Designing a minibinder against the molybdopterin synthase sulfur carrier subunit

The target is the bacterial molybdopterin synthase sulfur carrier subunit.

Target sequence: MLVNVKLYASFRTDRFAMESRHYPSETTIRDVVHELSLQEDELGTILVNSRRAGLHAHLADGDTLALFPVLSGG

Starting binder sequence: MSEKLEPLMNELIEKLFELYDEIPGVELYVRENSLIARYRNLTFKFEDGIVRIERDGKVIIEIPITEENIDRIRKAVEEFIALVKKQAQ

Folding the sequences together gives this model.
């Protein structure tokens, strides 16, 4: 399946800002996060098609996945 | 938050992260029901049912977060972005 992946802030460093990527059926958001070598504790907001989603959610063909880091740790 | 208002907040998150990536010194704070961006004397707040833009600690724009005000809120965030870019020149 084809997923449009958007990365923000530090997640773009040495990666990309937006890229269409192929994934097997039943791919979860966690699978993508690990494939991109992102740490789960660095994730702030996760959006699928402009709606909030969790790491366990499955992606579908044509989905747009946006990954935002936590910026303020206080 | 209504089905139309949740996508609005997420749209604003995307716009403000783009600003954060473009303009050094932009601060961005994202919570489940709160979105705050700051640059020098400018603050944008989306929280507690209200959108506010502040300049020098004073409110210059205040809009209730309702479905009727979605377009007003979109325009407000664009005004904030324009003000930040003008100061960053």
């Amino acid at each position: 399946m084809l997923v449009n992946v958007k990365l923000y802030a530090s997640f773009r460093t040495d990666r990309f800002a937006m890229e269409s990527r192929h994934y097997p059926s039943e791919t979860t958001i966690r699978d993508v996060v690990h494939e991109l070598s992102l740490q789960e504790d660095e994730l702030g907001t996760i959006l699928v098609n402009s709606r909030r989603a969790g790491l366990h959610a499955h992606l579908a063909d044509g989905d747009t996945l946006a990954l935002f880091p936590v910026l303020s740790g206080g | 938050m209504s089905e139309k208002l949740e996508p609005l907040m997420n749209e604003l998150i995307e716009k403000l992260f783009e600003l954060y990536d473009e303009i050094p010194g932009v601060e961005l704070y994202v919570r489940e029901n709160s979105l705050i961006a700051r640059y020098r004397n400018l603050t944008f707040k989306f929280e507690d049912g209200i959108v506010r833009i502040e300049r020098d600690g004073k409110v210059i724009i205040e809009i209730p977060i309702t479905e009727e005000n979605i377009d007003r809120i979109r325009k407000a965030v664009e005004e904030f972005i324009a003000l930040v870019k003008k100061q960053a020149q």

Every structure and outcome described here is a model's prediction, and none has been checked by experiment.

1. The first variant combines Glu3Tyr, Ile13Leu, Phe17Leu and Glu18Met, all in the binder's first helix. Predicted binding is greatly reduced. In the starting design, Glu3 makes a backbone hydrogen bond with target Arg51, and Ile13 rests against target Phe68. Binder Phe17 lies among target Tyr8, Ala9, Phe68, Pro69 and Leu71, while Glu18 meets target Tyr8 and forms a salt bridge with target Arg12. The model cannot place the variant reliably, so its new contacts are unknown and no single substitution can be blamed. The starting design remains the running best.

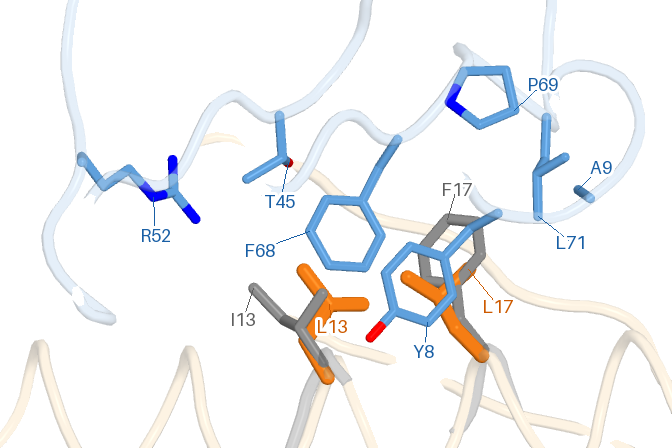
Phe17Leu and Ile13Leu overlaid on the earlier design's pose, with old side chains in gray, new ones in orange and target residues, including Tyr8, Phe68 and Leu71, in blue. Here and below, any dashes link polar atoms that lie close in one sampled model; some don't hold up in repeat predictions, and the text doesn't count them.

2. Phe17Gln, made alone, is predicted to destabilize the complex severely. It replaces the aromatic ring lying against target Tyr8, Ala9, Phe68, Pro69 and Leu71 with a flexible, polar amide. No dependable bound structure emerges, but the likely lesson is that this largely nonpolar patch needs a hydrophobic partner. Phe17 stays.

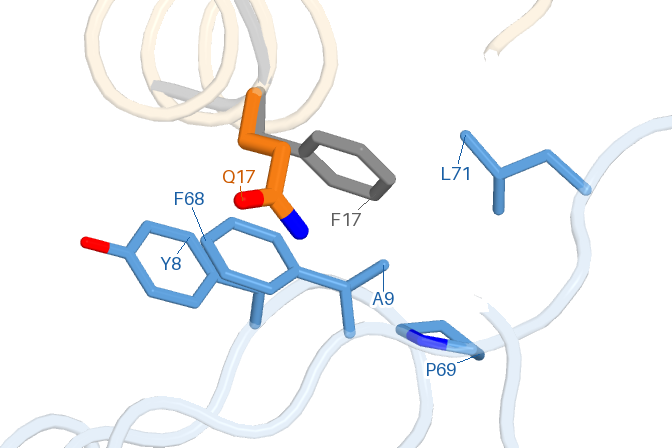
Phe17Gln superimposed on the earlier pose, with target Tyr8, Ala9, Phe68, Pro69 and Leu71.

3. With Pro7Lys, Glu14Val, Asp21Ala and Arg31Ser, the binder is far less likely to bind, by the model. In the running best, Pro7 contacts target Arg51, Glu14 lies across target Leu47 and Phe68, and Arg31, in the first strand, grazes target Arg52. Binder Asp21 hydrogen-bonds to the backbone of target Ala9 and pairs with target Arg12, neither of which an alanine side chain can do. Lys7 would also bring positive charge near target Arg51. Either could matter, but the variant's placement is uncertain, and it is dropped.

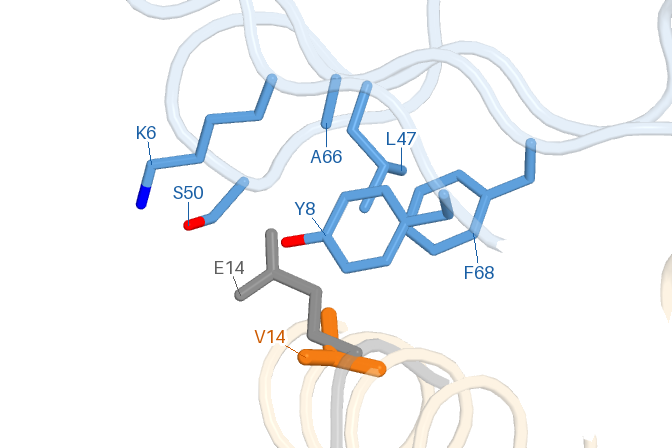
Glu14Val with nearby target residues, including Lys6, Tyr8, Leu47 and Phe68.

4. Asn10Leu, Phe17Tyr, Arg31Tyr and Glu32Trp together sharply reduce predicted binding. Binder Asn10 originally touches target Leu47 and Ser50 and hydrogen-bonds to the Ser50 backbone, while Arg31 and the loop residue Glu32 only brush target Arg52. Leucine has no side-chain hydrogen-bonding group, and tyrosine at position 17 adds a hydroxyl that may be costly to bury. Without a trustworthy model of this complex, these remain possibilities. The running best stands.

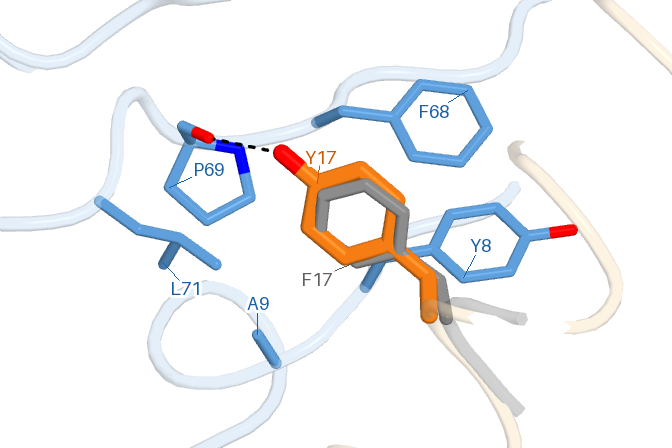
Phe17Tyr among target Tyr8, Ala9, Phe68, Pro69 and Leu71.

5. This variant carries Glu3Tyr, Asn10Tyr, Phe17Trp and Asp21Tyr. The complex is predicted to be much less stable, and its geometry is unresolved. Large aromatics replace the residues that meet target Arg51, Ser50, the patch around Phe68, and Arg12. Such rings offer more surface to bury, but here they may crowd the interface, and Tyr21 gives up the charge that pairs with target Arg12. None is kept.

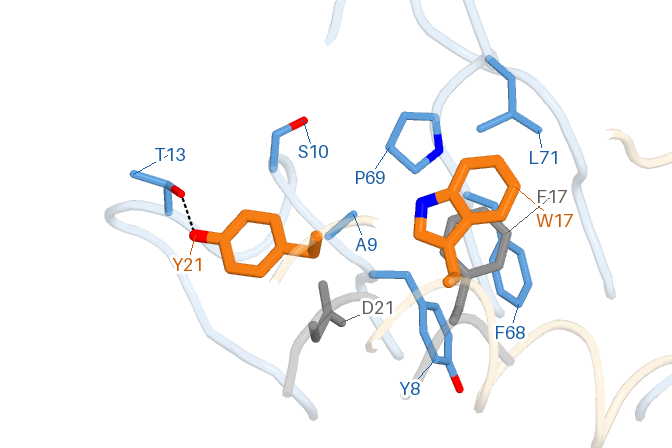
Phe17Trp and Asp21Tyr, with target residues including Tyr8, Ala9, Phe68 and Leu71.

6. Glu3Lys, Phe17Trp, Asp21Glu and Tyr29Phe come next, and the model rates binding far less likely. Binder Tyr29, in the first strand, has no lasting target contact at this stage. Lys3 reverses a charge beside target Arg51, Trp17 enlarges the ring facing target Phe68, and Glu21 lengthens the acid that reaches target Ala9 and Arg12. The variant settles into no clear position, so these effects cannot be separated, and it is discarded.

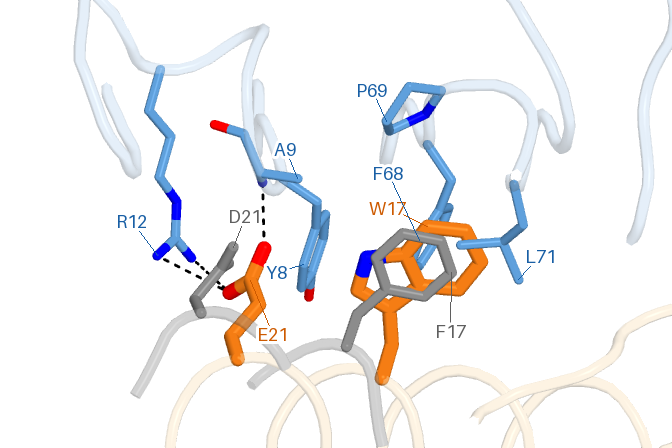
Phe17Trp and Asp21Glu near target Tyr8, Ala9, Arg12 and Phe68.

7. Combining Glu3Trp, Phe17Leu and Asp21Trp causes a large drop in predicted binding. Trp3 adds bulk where the binder meets target Arg51. Leu17 stays hydrophobic but has less surface to offer the patch around target Tyr8 and Phe68, and Trp21 cannot form the salt bridge to target Arg12. These are plausible costs, although the new contacts cannot be read reliably. The starting design is retained.

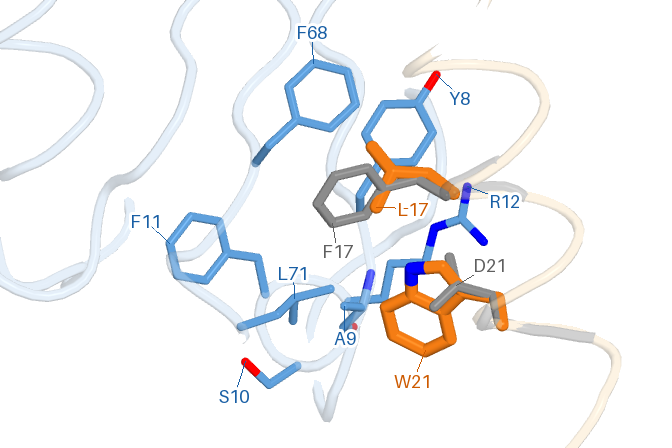
Phe17Leu and Asp21Trp laid onto the earlier pose, beside target Tyr8, Ala9, Arg12, Phe68 and Leu71.

8. The single substitution Glu14Trp is predicted to destabilize the complex greatly. Binder Glu14 lies against target Leu47 and Phe68, which might seem inviting neighbors for an indole ring, yet the model finds no convincing way to dock the variant. The site may have too little room for tryptophan, or it may favor an acid, with target Lys6 nearby. Glu14 stays.

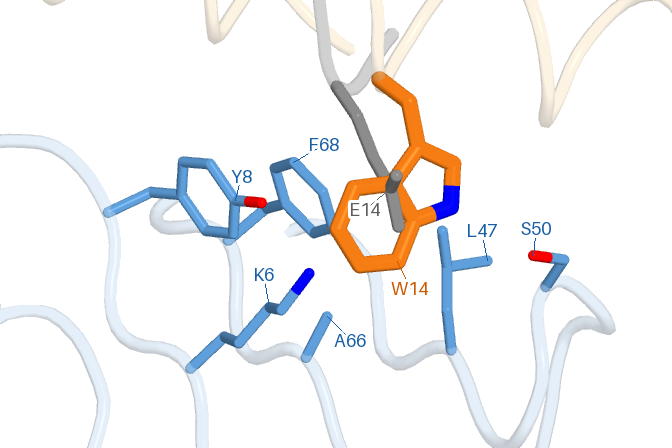
Glu14Trp with target Lys6, Tyr8, Leu47, Ser50, Ala66 and Phe68.

9. This variant carries Glu3Asp, Pro7Ile, Ser34Thr and Thr66Ile. Predicted binding is greatly improved. Asp3 forms a salt bridge with target Arg51, where Glu3 has a backbone hydrogen bond. Ile7 lies against that arginine just as proline does, and may also steady the first helix, since proline lacks the backbone NH used in helical hydrogen bonds. Binder positions 34, in the second strand, and 66, in a loop, make no persistent target contact before or after. The gain cannot be assigned to any one substitution, and all four pass into the new running best.

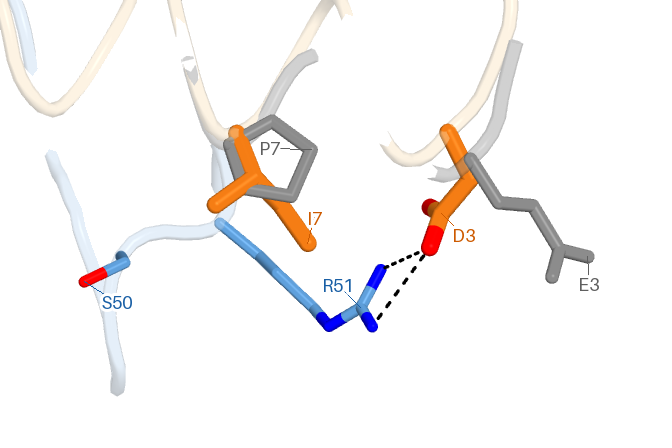
Pro7Ile and Glu3Asp beside target Ser50 and Arg51.

10. Asn10Gly, made alone, leaves the binder more likely to bind, by the model. In the running best, Asn10 contacts target Leu47 and hydrogen-bonds to target Arg52 and the Ser50 backbone, whereas glycine only skims Leu47 and Ser50. New contacts appear on either side of it along the helix: binder Glu6 leans on target Arg51 and forms a salt bridge with Arg52, and binder Glu14 forms one with target Lys6. Removing the side chain may let the helix settle so that these charges meet, outweighing glycine's usual cost in a helix. Gly10 joins the running best.

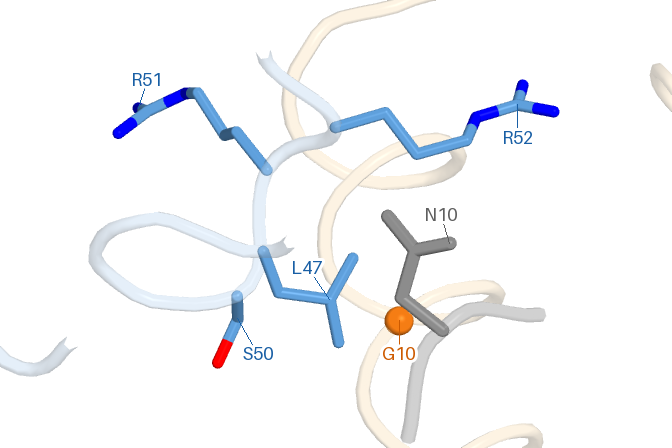
Asn10Gly facing target Leu47, Ser50, Arg51 and Arg52.

11. With Tyr20Arg, Asp21Trp and Leu28Tyr, predicted binding is heavily reduced. Binder Tyr20 covers target Ala9 and Leu71, and Leu28 reaches the same leucine from the first strand. The variant brings a charge and a larger ring to this nonpolar spot, and removes the Asp21 carboxylate that holds target Ala9 and Arg12. Its bound arrangement is too uncertain to show which change matters, and it is set aside.

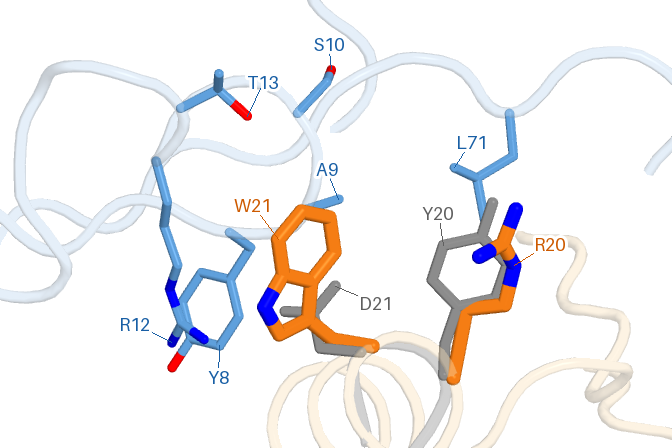
Asp21Trp and Tyr20Arg overlaid on the earlier pose, near target Ala9, Arg12 and Leu71.

12. Ile13Leu, Phe17Glu and Asp21Glu make the binder much less likely to bind in the model, which gives it no reliable placement. The substitutions at position 13, next to target Phe68, and position 21, next to target Ala9 and Arg12, are chemically mild. Glu17, however, would put a charge against target Tyr8, Ala9, Phe68 and Leu71. Given the result for Phe17Gln, it is the leading suspect, though it is not isolated here. The running best is unchanged.

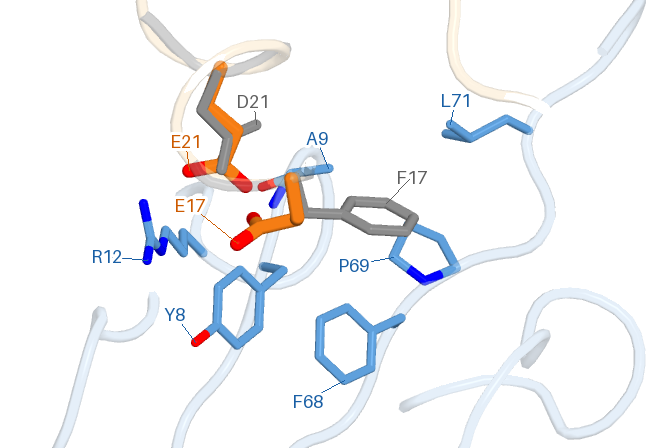
Phe17Glu and Asp21Glu superimposed on the earlier pose, with target Tyr8, Ala9, Arg12 and Phe68.

13. Glu14Asp, Phe17Ile and Glu18Tyr are together predicted to destabilize the complex strongly. Binder Glu14 now stretches along target Tyr8, Leu47 and Phe68 and pairs with target Lys6, a reach that aspartate may lack. Ile17 replaces the central flat ring with a branched chain, and Tyr18 removes a charge that pairs with target Arg12. No credible bound structure is available to distinguish these explanations, and all three substitutions are dropped.

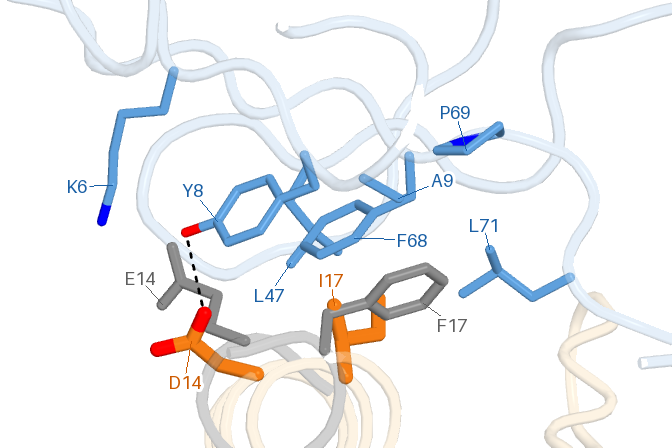
Phe17Ile and Glu14Asp with target residues including Lys6, Tyr8, Leu47 and Phe68.

14. Asp3Trp leaves predicted binding essentially unchanged. The salt bridge to target Arg51 gives way to a glancing contact, and binder Glu6 also stops resting on that arginine. This suggests that position 3, near the start of the helix, is tolerant and that its salt bridge is dispensable in this design. With no clear gain, the running best keeps Asp3.

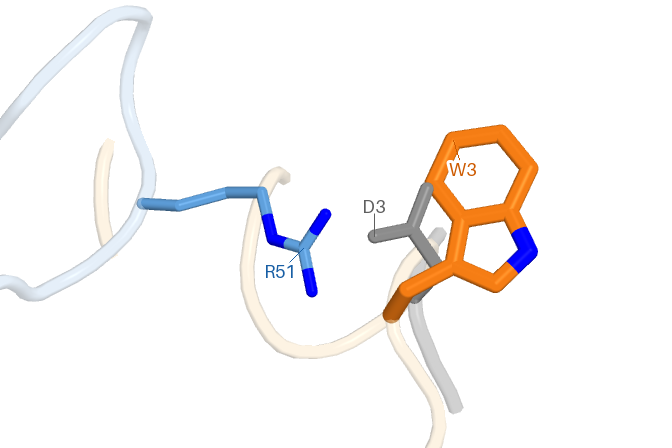
Asp3Trp next to target Arg51.

15. The next variant has Glu6Arg, Glu11Lys and Tyr20Phe, and its predicted binding is reduced. Arg6 loses the glutamate's contacts with target Arg51 and Arg52 and only grazes target Ser50, which Lys11 touches more fully than Glu11 does. Phe20 preserves the contacts with target Ala9 and Leu71. Target Arg52 loses its hydrogen bonds with binder Glu32 and Asn33, while gaining a backbone hydrogen bond with binder Arg31. Reversing charges near the target's arginines is a reasonable explanation, although no substitution is tested separately. None is carried forward.

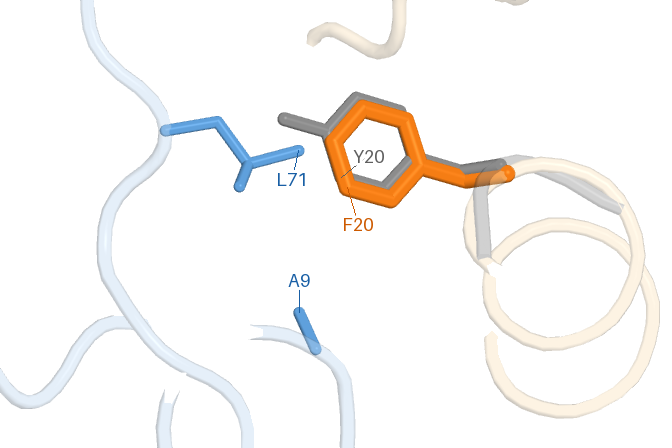
Tyr20Phe against target Ala9 and Leu71.

16. Glu18Ile on its own greatly reduces predicted binding. Isoleucine still touches target Tyr8 but cannot form the salt bridge with target Arg12. Other contacts go too: binder Tyr20 leaves target Ala9, binder Asp21 loses its hydrogen bond to the Ala9 backbone, and binder Asn33 loses its bond to target Arg52. A new hydrogen bond from binder Glu14 to target Tyr8 does not compensate. Glu18 appears to help align the wider interface, and it is retained.

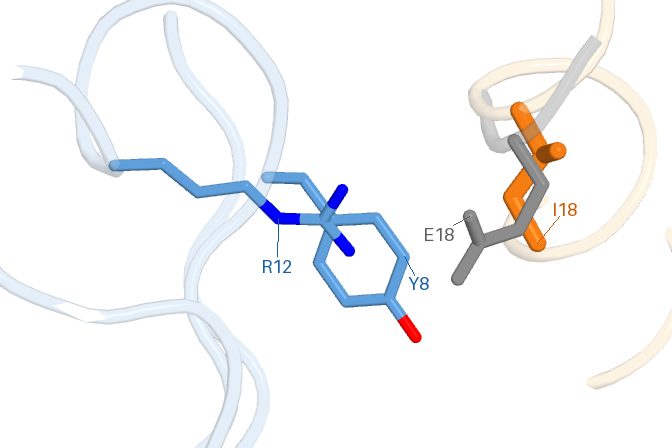
Glu18Ile with target Tyr8 and Arg12.

17. A binder with Ile13Val, Glu18Lys and Asp21Gln is far less likely to bind, by the model. Val13 shortens a side chain that meets target Phe68. The other substitutions remove both acids that pair with target Arg12, making one positive and the other neutral. Losing that pairing would fit the Glu18Ile result, though the model cannot say where this variant sits. The running best stands.

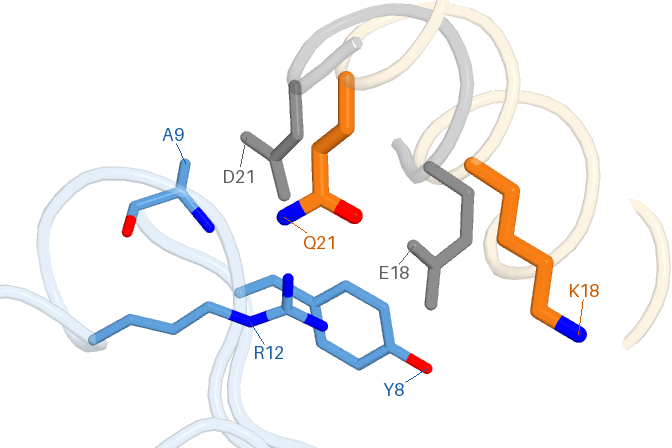
Asp21Gln and Glu18Lys beside target Tyr8, Ala9 and Arg12.

18. Tyr29Phe, now made alone, has no appreciable effect on predicted binding. In the running best, this strand residue touches target Gly74, at the end of the target chain, whereas phenylalanine keeps no consistent contact. Neither the hydroxyl nor that contact seems to contribute much. Tyr29 stays.

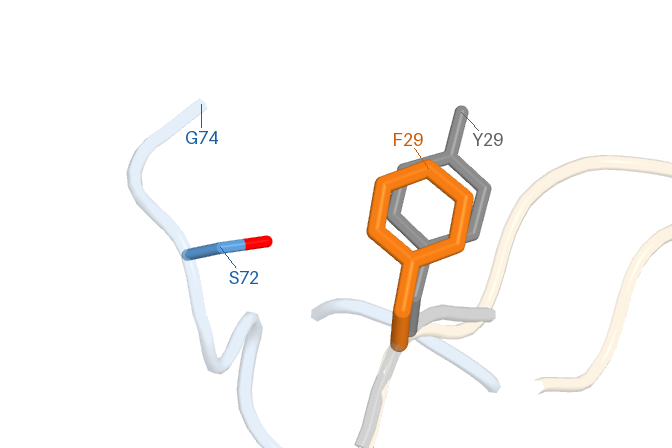
Tyr29Phe near target Ser72 and Gly74.

19. Met9Phe, Glu11Gln and Glu32Gly are together predicted to stabilize the complex. In the first helix, Met9 only brushes target Arg52, while Phe9 lies against it. Gln11 keeps the faint contact with target Ser50, and Gly32, in the loop, keeps the backbone hydrogen bond with target Arg52. Aromatic rings often pair well with arginine, so Phe9 is a plausible contributor, but its effect is not isolated. All three substitutions are carried forward.

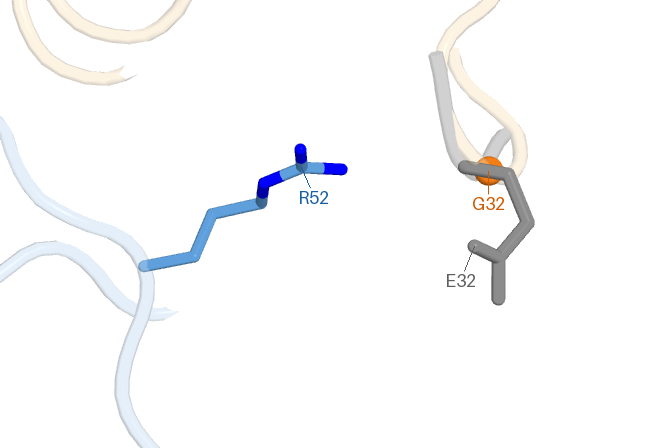
Glu32Gly beside target Arg52.

The best design overall is variant 19, whose predicted binding is greatly improved over the start and whose interface is modelled with confidence. It carries Glu3Asp, Pro7Ile, Met9Phe, Asn10Gly, Glu11Gln, Glu32Gly, Ser34Thr and Thr66Ile.

Final binder sequence: MSDKLEILFGQLIEKLFELYDEIPGVELYVRGNTLIARYRNLTFKFEDGIVRIERDGKVIIEIPIIEENIDRIRKAVEEFIALVKKQAQ

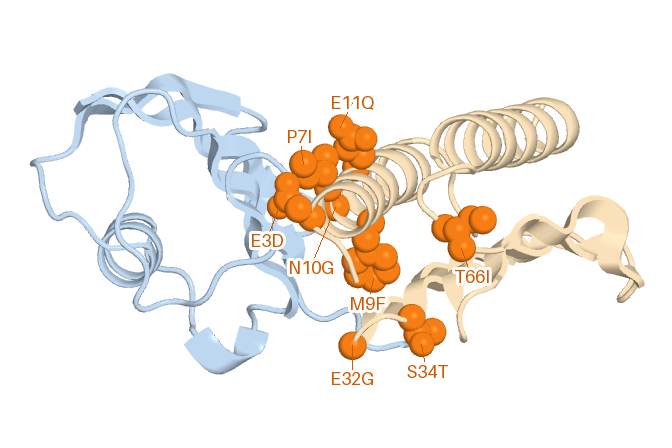
The whole final complex, with the target in pale blue, the binder in pale orange and the side chains that differ from the start as orange spheres.

Against this target, the predictions favor a helix with a hydrophobic center flanked by acids. Binder Phe17 covers target Tyr8, Ala9, Phe68 and Leu71, supported by binder Ile13, Tyr20 and Leu28. Every variant that replaces Phe17 fares far worse, although only glutamine is tested alone. Among the acids, binder Glu14 pairs with target Lys6, Glu18 and Asp21 with target Arg12, and Glu6 with target Arg52. Single substitutions support keeping glutamate at positions 14 and 18, while the evidence for Glu6 and Asp21 comes from combinations.

Opposite target Ser50 to Arg52, the model prefers glycine to asparagine at binder position 10. It also favors the combinations that put hydrophobic Ile7 and Phe9 against the target's arginines, with binder loop residues 32 and 33 hydrogen-bonding to target Arg52. Binder positions 3 and 29 tolerate the single substitutions tried. The predictions argue against a polar residue at position 17, a bulky ring at position 14, and removing or reversing the negative charges that face target Arg12 and, at binder position 6, target Arg52.